# Redesigning a minibinder against a DUF427 domain

The target was a DUF427 domain-containing protein from Actinomycetota.

Target sequence: MYVSSQIEIEATKRRVTVRIGNTTIAESTRAQRMTEGDLPVRHYLPSEDVMMEMLEPSETITHCPYKGDARYWNVTVEGSEFKDMVWSYSTPLEEVSAIAGLLCFYDERVSLEVGE

Starting binder: GGGDENSYYNPWFVRLYYGSFIHDTYIYNPKKKLSLSEAKEKVRILFPSADYAFVENVKDKKLKEEFEVKR

Modelled complex:
């Protein structure tokens, strides 16, 4: 089926490591890699691979017609708070169900490295 | 229903431009009615890679602005 927002999701076993400064906040070999038109490529990670103790829920919600409602978390690293750094679609639309409950970080705001 | 009973649910429509690609979304805060300046700040946090954005309050169409996201 043609994805109207040009969304493609592919599971990857490549290691994704997410850092703020020298602090690793996530590391996974079970990412779902999403491309969506000209939006930045995103890696959605299982929560088991994320340092959840560094995350605090945000009140921010966004709605995408093609993905559903996203909820957000703030991240605190070494006393600095980074607002709305992490998001997740807990009940995404069926077309993108592969990312349900997975956590995603802003590559632009963190150091995200994809290895082998 | 519109009006005041939706004050805790006060979405902003957001149109984001990534080059020629357009992405539309909505921003909500169930506890707070965001002002125009607050909606713009939220867009910069949530969509830092966008070139430009248009925001418009769903309940008050006079509250709207197009602005540059990236600096």
């Amino acid at each position: 089926m043609y994805v109207s927002s040009q969304i493609e999701i592919e599971a990857t076993k490549r290691r994704v490591t997410v850092r703020i400064g020298n602090t690793t906040i996530a590391e996974s070999t079970r990412a779902q890699r999403m491309t969506e038109g000209d939006l930045p490529v995103r890696h959605y990670l299982p929560s088991e691979d994320v340092m959840m103790e560094m995350l605090e829920p945000s009140e921010t919600i966004t709605h995408c017609p093609y993905k559903g409602d996203a909820r957000y978390w703030n991240v605190t690293v070494e006393g600095s708070e980074f607002k709305d750094m992490v998001w997740s679609y807990s009940t995404p639309l069926e077309e993108v169900s592969a990312i349900a409950g997975l956590l995603c970080f802003y590559d632009e705001r963190v150091s995200l490295e994809v290895g082998e | 229903g519109g009006g005041d009973e939706n004050s805790y649910y006060n979405p902003w429509f957001v149109r984001l431009y990534y080059g020629s690609f357009i992405h539309d979304t909505y921003i909500y805060n169930p506890k707070k009615k965001l002002s125009l300046s607050e909606a713009k700040e939220k867009v910069r946090i949530l969509f830092p890679s966008a070139d430009y954005a248009f925001v418009e309050n769903v309940k008050d169409k006079k509250l709207k602005e197009e602005f540059e996201v990236k600096r």

All structures and binding effects described here were predicted by computation, and none was measured.

## Round 1: K42I/L46A

Both changes fell in the binder's second helix. K42 had hydrogen-bonded to target T60 and formed a salt bridge with D84. L46 had packed against target T60, Y72 and D84, with its backbone hydrogen-bonded to Y106.

With K42I/L46A, the design was likely a far poorer binder than the start, which remained the running best. No reliable bound arrangement emerged. Losing the salt bridge, the leucine's bulk or both could have been responsible.

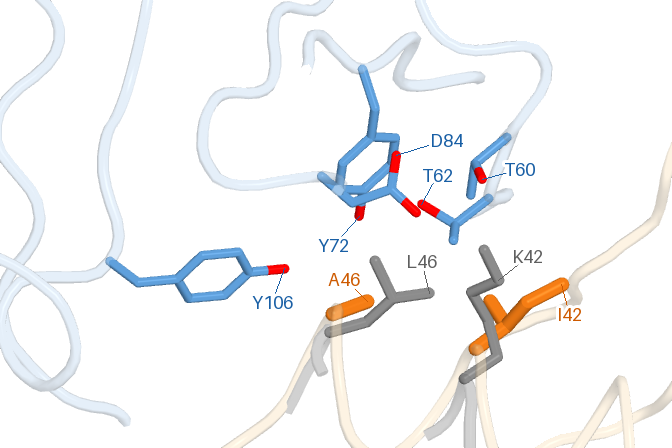
K42I/L46A near target T60, T62, Y72, D84 and Y106, with old side chains gray, new ones orange and target residues blue. These views use one predicted model apiece and draw its polar contacts as dashes; only those that persist from model to model count as bonds in the text.

## Round 2: L46R

Binder L46, which lay against target T60, Y72 and D84, became arginine.

L46R made predicted binding far weaker and was dropped. The variant could not be placed on the target with confidence. Despite the acidic target D84 nearby, this site probably suited a compact nonpolar side chain better than a long, charged one.

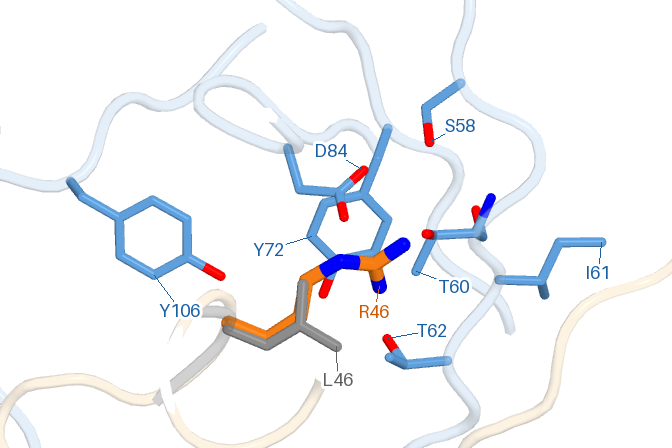
L46R laid onto the earlier design's pose, near target T60, Y72, D84 and Y106.

## Round 3: P48Y

Tyrosine replaced P48, in the loop after the binder's second helix. The proline had rested on target Y106, E108 and R109.

The P48Y variant seemed, in the prediction, to bind less strongly than the running best and was set aside. Y48 still met target E108 and R109 but left Y106. Binder S49 lost its hydrogen bond to target E108 and binder Y18 lost target P40, although binder N29 gained target E59. Proline's small, rigid ring may have kept the loop seated.

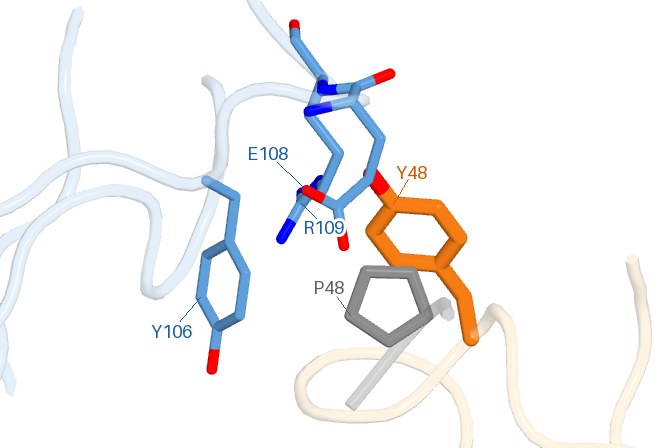
P48Y beside target Y106, E108 and R109.

## Round 4: D4S/I45L

D4, in the binder's first helix, had no lasting target contact. I45, in the second, had hydrogen-bonded through its backbone to target R109.

D4S/I45L was predicted to make the design bind far better, and it became the running best. S4 stayed off the interface, while L45 packed against target K83, D84 and R109. Leucine branches farther from the backbone than isoleucine, which may have helped it reach the carbon portions of these charged residues, and it also favors helices. I45L was the likelier contributor, though neither change was tested alone.

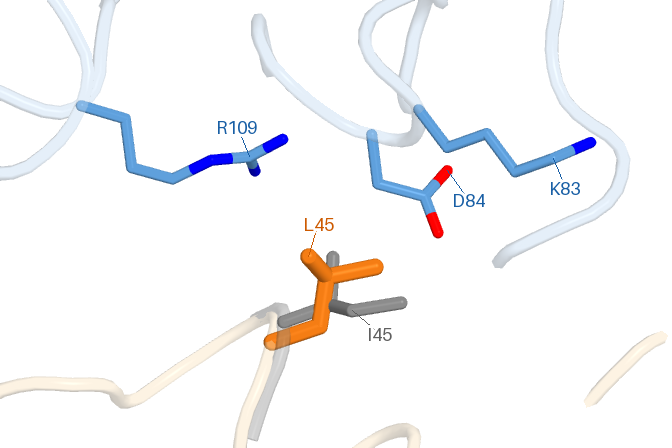
I45L beside target K83, D84 and R109.

## Round 5: I27V/P48R

I27, in the binder's second strand, had grazed target I61 and T62. Binder P48 had contacted target Y106 and E108.

I27V/P48R likely gave a far poorer binder than the running best and was discarded. V27 kept the same marginal contacts, and binder L46 gained packing with target Y106. R48 lay against target E108 and R109, having left Y106. Repulsion from the similarly charged R109 was a plausible cause, though a cost from I27V could not be excluded.

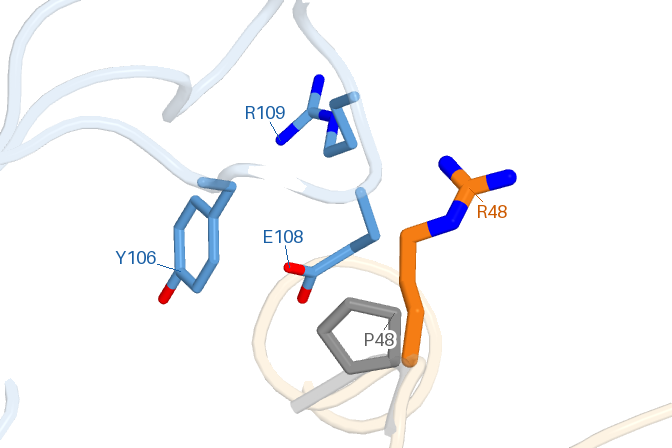
P48R beside target Y106, E108 and R109.

## Round 6: D24L

Leucine replaced D24, a residue in the binder's second strand that had only brushed target P65.

D24L left predicted binding about the same and was not kept. L24 skimmed target C64 and P65, apparently too lightly for the added nonpolar surface to matter.

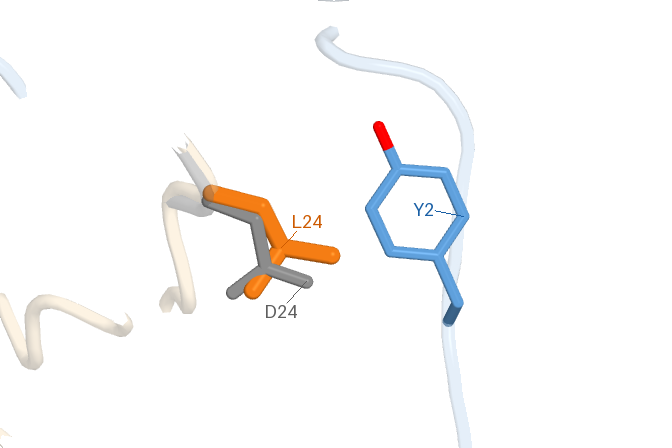
D24L with target Y2.

## Round 7: F21R/H23F

In the binder's second strand, F21 had covered target V3, G37, D38 and L39, and H23 had leaned on target L39.

The F21R/H23F variant appeared to bind far less strongly than the running best in the prediction, and was dropped. It had no dependable docked position. Arginine may have been a poor substitute for a flat, nonpolar ring against this target loop, but the effect of H23F was not separated.

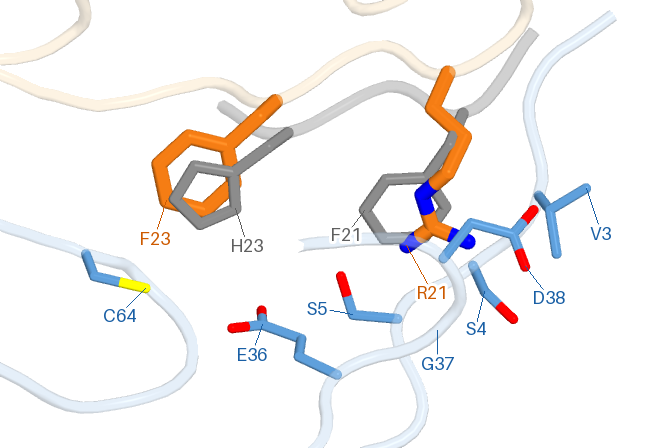
F21R/H23F near target V3, S4, G37, D38 and C64.

## Round 8: S20G/F21I

Binder loop residue S20, which had no stable target contact, became glycine. Its neighbor F21, lying on target V3, G37, D38 and L39, became isoleucine.

S20G/F21I was computed to make the design bind far worse and was rejected. G20 stayed out of contact, and I21 reached only target D38. Isoleucine probably could not span the surface the ring had covered, and glycine may also have loosened the loop.

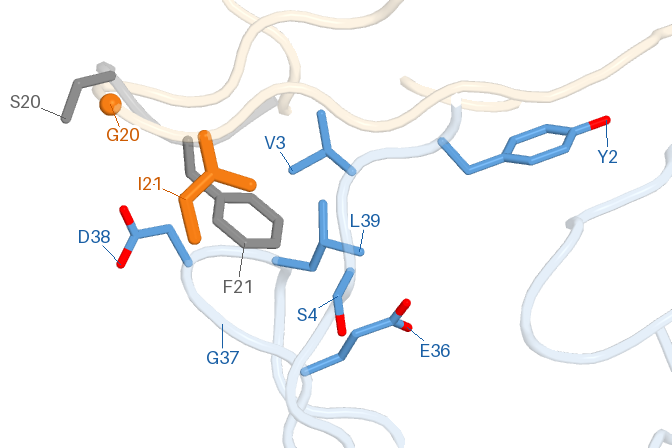
S20G/F21I near target V3, G37, D38 and L39.

## Round 9: Y18L/L45W

Y18, in the binder's first strand, had touched target D38 and L39. Binder L45 had sat against target K83, D84 and R109.

With Y18L/L45W, the design was likely a poorer binder than the running best and was not retained. L18 kept only target L39. W45 packed against target K83 and R109, hydrogen-bonded to the backbones of K83 and D84, and bonded to R109 through its own backbone. Binder I27 and P48 gained target T62 and R109, respectively, but binder S49 lost its hydrogen bond to target E108. The gains apparently did not offset the losses, and either change could have been at fault.

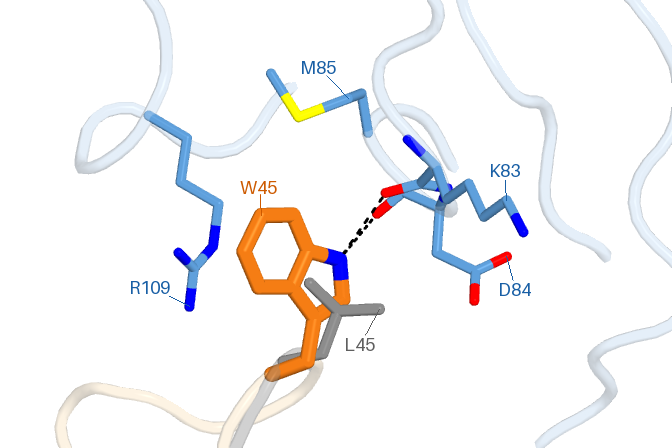
L45W beside target K83, D84, M85 and R109.

## Round 10: K42L/S49M

Binder K42 had made its hydrogen bond to target T60 and its salt bridge with D84. Binder loop residue S49 had touched target P40 and hydrogen-bonded to E108.

K42L/S49M made predicted binding stronger, and both changes entered the running best. L42 packed against target T60, M49 lay on target P40 and E108, and binder I27 settled onto target T62. Nonpolar packing may have been worth more than the polar bonds it replaced, which must compete with water. Each change's share remained unknown.

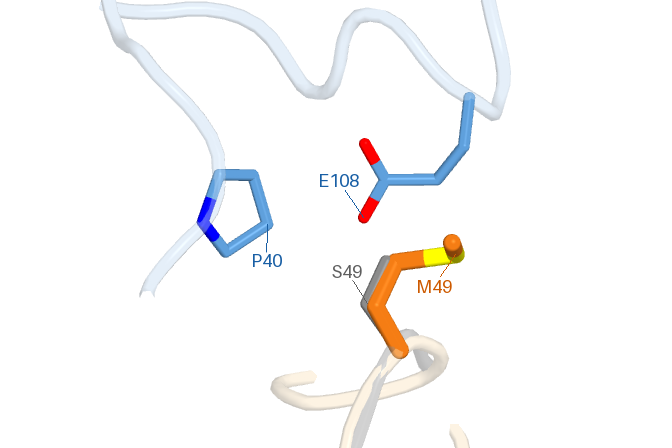
S49M beside target P40 and E108.

## Round 11: F21W/I27K

Both positions lay in the binder's second strand, where F21 had contacted target G37, D38 and L39, and I27 had contacted target T62.

The modelled F21W/I27K variant seemed to bind far less strongly than the running best and was discarded. No trustworthy complex was obtained. Tryptophan may have been too large for its site, or lysine may have brought an unpaired charge against target T62.

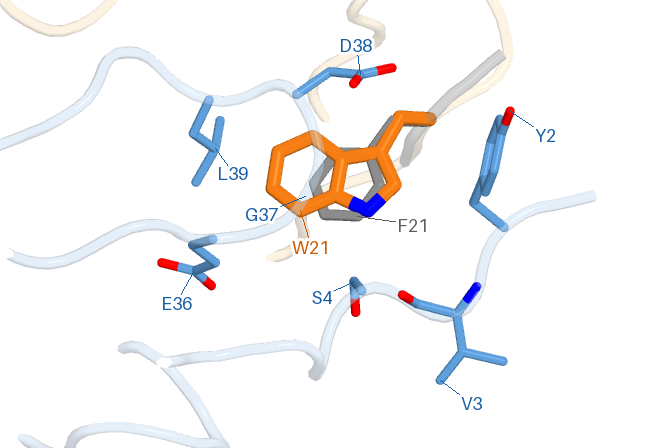
F21W laid onto the earlier design's pose, near target V3, G37, D38 and L39.

## Round 12: K32R

Arginine replaced K32, a binder loop residue with no persistent target contact.

K32R was predicted to make the design bind about as before and was not adopted. R32 also stayed clear of the target, consistent with little effect from a swap that preserved charge.

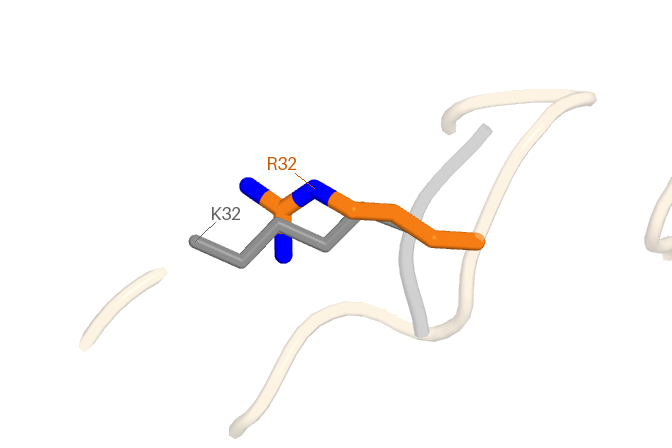
K32R, with no target residue close enough to draw.

## Round 13: G3N/N10D

Neither G3, in the binder's first helix, nor N10, in a binder loop, had steadily touched the target.

The G3N/N10D design was likely on par with the running best, which stayed unchanged. Neither new residue engaged the target, probably explaining the lack of effect.

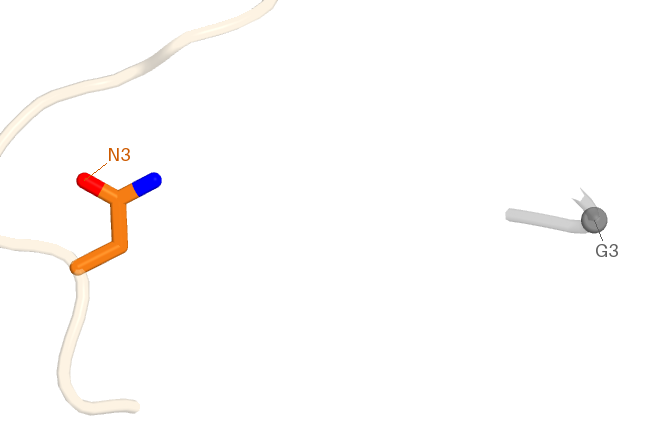
G3N, with the old binder laid onto the new pose and no target residue near enough to draw.

## Round 14: I22K/M49N

I22, in the binder's second strand, had no regular target contact. Binder M49 had rested on target P40 and E108.

I22K/M49N made computed binding weaker and was dropped. K22 remained out of contact and N49 kept the same partners, so the contacts alone did not explain the result. The shorter, polar asparagine may have matched target P40 less well, or lysine may have unsettled the strand.

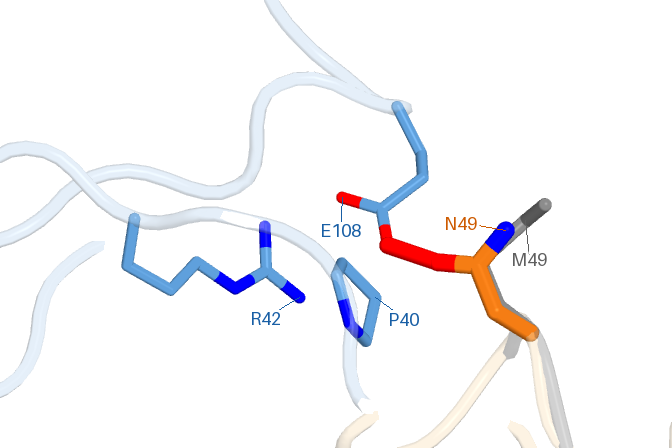
M49N beside target P40, R42 and E108.

## Round 15: P30A

Alanine replaced P30, just beyond the binder's second strand. The proline had packed against target E59 and I61.

The P30A variant seemed, in the prediction, to bind more strongly than the running best and took its place. A30 formed a backbone-to-backbone hydrogen bond with target E59. Unlike proline, alanine has a backbone NH and readily adopts an extended shape. This probably let it lengthen the strand pairing that joined binder Y26 to target H63 and binder Y28 to target I61.

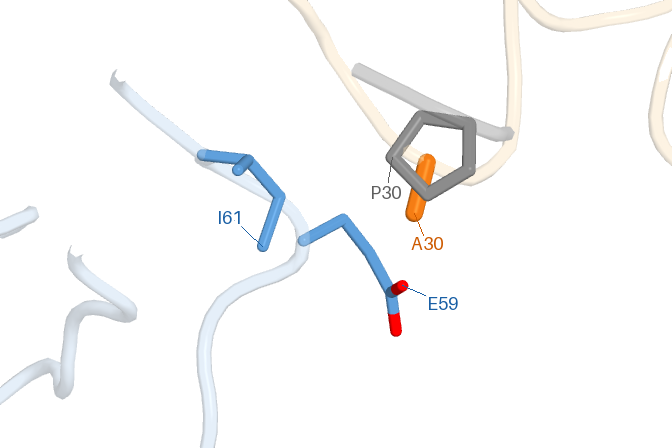
P30A beside target E59 and I61.

## Round 16: I22V/L45F

In the running best, binder I22 lightly touched target V3 and S4, and binder L45 lay against target K83 and D84.

I22V/L45F was predicted to make the design bind far worse and was rejected. V22 reached target Y2, while F45 packed against target K83, D84 and R109 and made a backbone hydrogen bond to R109. These contacts did not account for the decline. Together with round 9, the result suggested that aromatic rings fitted position 45 poorly, although both rounds included a second change.

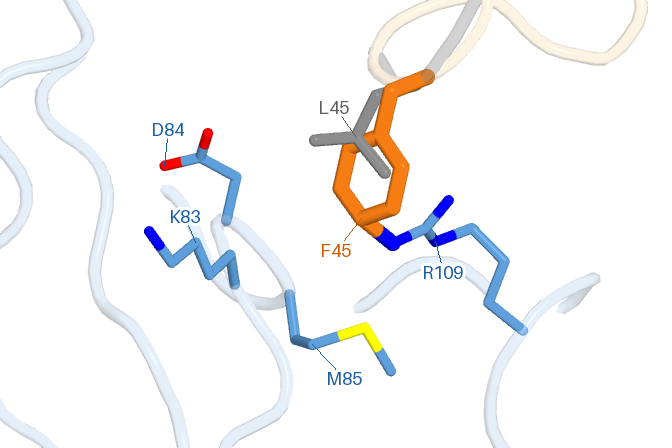
L45F beside target K83, D84, M85 and R109.

## Round 17: L46M

Methionine replaced binder L46, which still sat against target T60, Y72 and D84 and made a backbone hydrogen bond to Y106.

L46M likely gave a far poorer binder than the running best and was not kept. M46 retained target T60, Y72 and the bond to Y106, but traded D84 for T62. Binder L45 lost target D84 too. Since both arginine and the nonpolar methionine fared badly here, the site probably depended on leucine's branched shape.

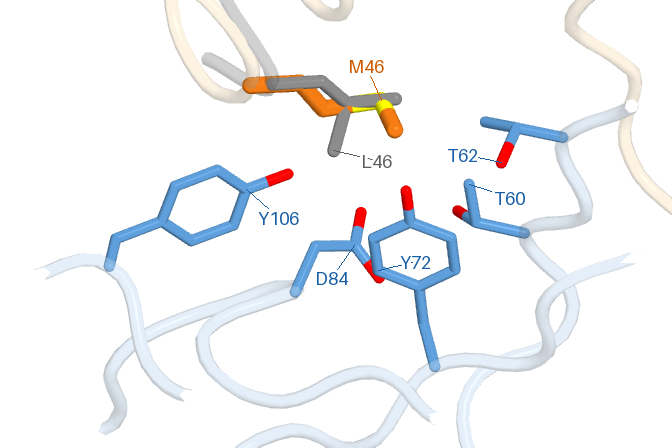
L46M among target T60, T62, Y72, D84 and Y106.

## Round 18: F21L

Binder F21, now spread over target S4, G37, D38 and L39, became leucine.

F21L made predicted binding weaker and was set aside. L21 held no lasting target contact, although binder A30 gained packing with target E59. This isolated change suggested that being nonpolar was insufficient and that phenylalanine's reach and flat face mattered.

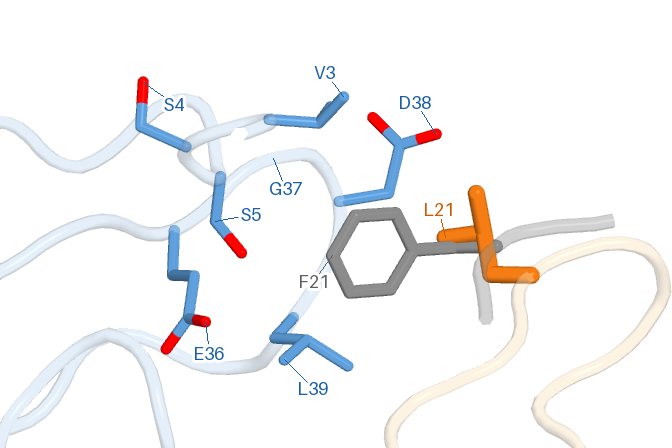
F21L near target S4, G37, D38 and L39.

## Round 19: Y18K/F21Q

Polar side chains replaced two binder rings. Y18 had touched target L39, and F21 had covered target S4, G37, D38 and L39.

The modelled Y18K/F21Q variant appeared to bind far less strongly than the running best and was discarded. No convincing binding mode was found. Removing both rings probably stripped away much of the packing around target L39, though their separate costs were unresolved.

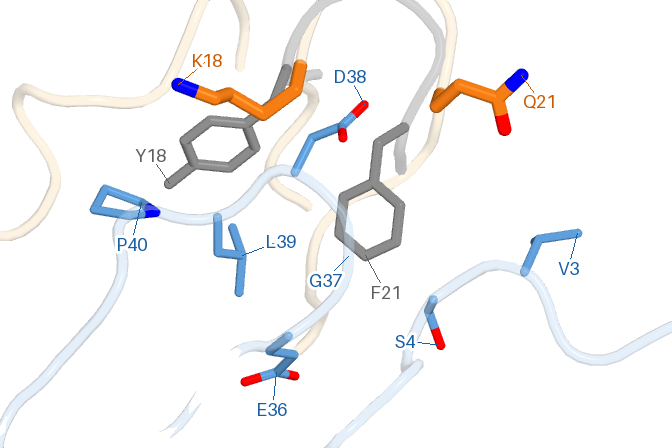
Y18K/F21Q laid onto the earlier design's pose, near target S4, G37, D38, L39 and P40.

## The overall best design

The best design came from round 15 and carried D4S/P30A/K42L/I45L/S49M. It was predicted to bind far better than the start, with a confidently modelled interface.

Final binder: GGGSENSYYNPWFVRLYYGSFIHDTYIYNAKKKLSLSEAKELVRLLFPMADYAFVENVKDKKLKEEFEVKR

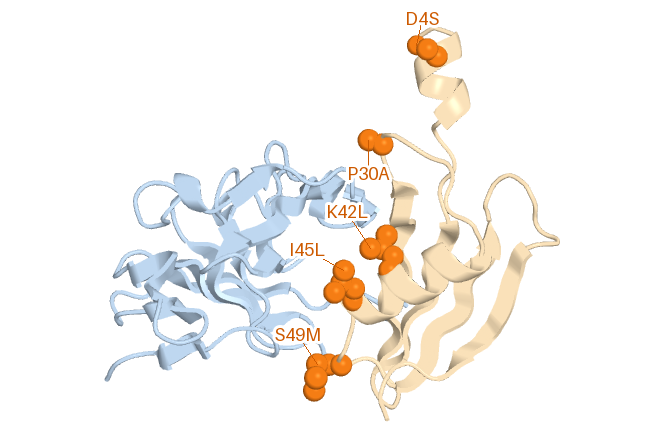
The whole final complex, with the target pale blue, the binder pale orange and side chains that differ from the start as orange spheres.

## What this target wanted from a binder

The predictions favored a binder strand paired with target E59, I61 and H63 through the backbones of binder A30, Y28 and Y26. Alanine served better than proline at position 30. Alongside, binder T25 hydrogen-bonded to the backbone of target H63, and binder I27 packed against target T62.

Against the target loop from G37 to L39, they favored phenylalanine at binder position 21, with Y18 and H23 also resting on target L39. Every variant lacking F21 fared worse, although only leucine was tested alone.

In the binder's second helix, they favored leucine at position 46 against target T60, Y72 and D84, followed by proline at loop position 48 against target Y106 and E108. Paired changes also supported leucine at 45 against target K83 and D84, leucine at 42 against target T60, and methionine at 49 against target P40 and E108.

The predictions argued against replacing binder F21, L46 or P48 and, less certainly, against aromatic rings at 45 or a positive charge beside target R109. The changes tried at binder positions 3, 10, 24 and 32 made little difference. Overall, they favored backbone pairing and nonpolar side chains of closely matched shape, even beside charged target residues, while extra contacts alone did not ensure better predicted binding.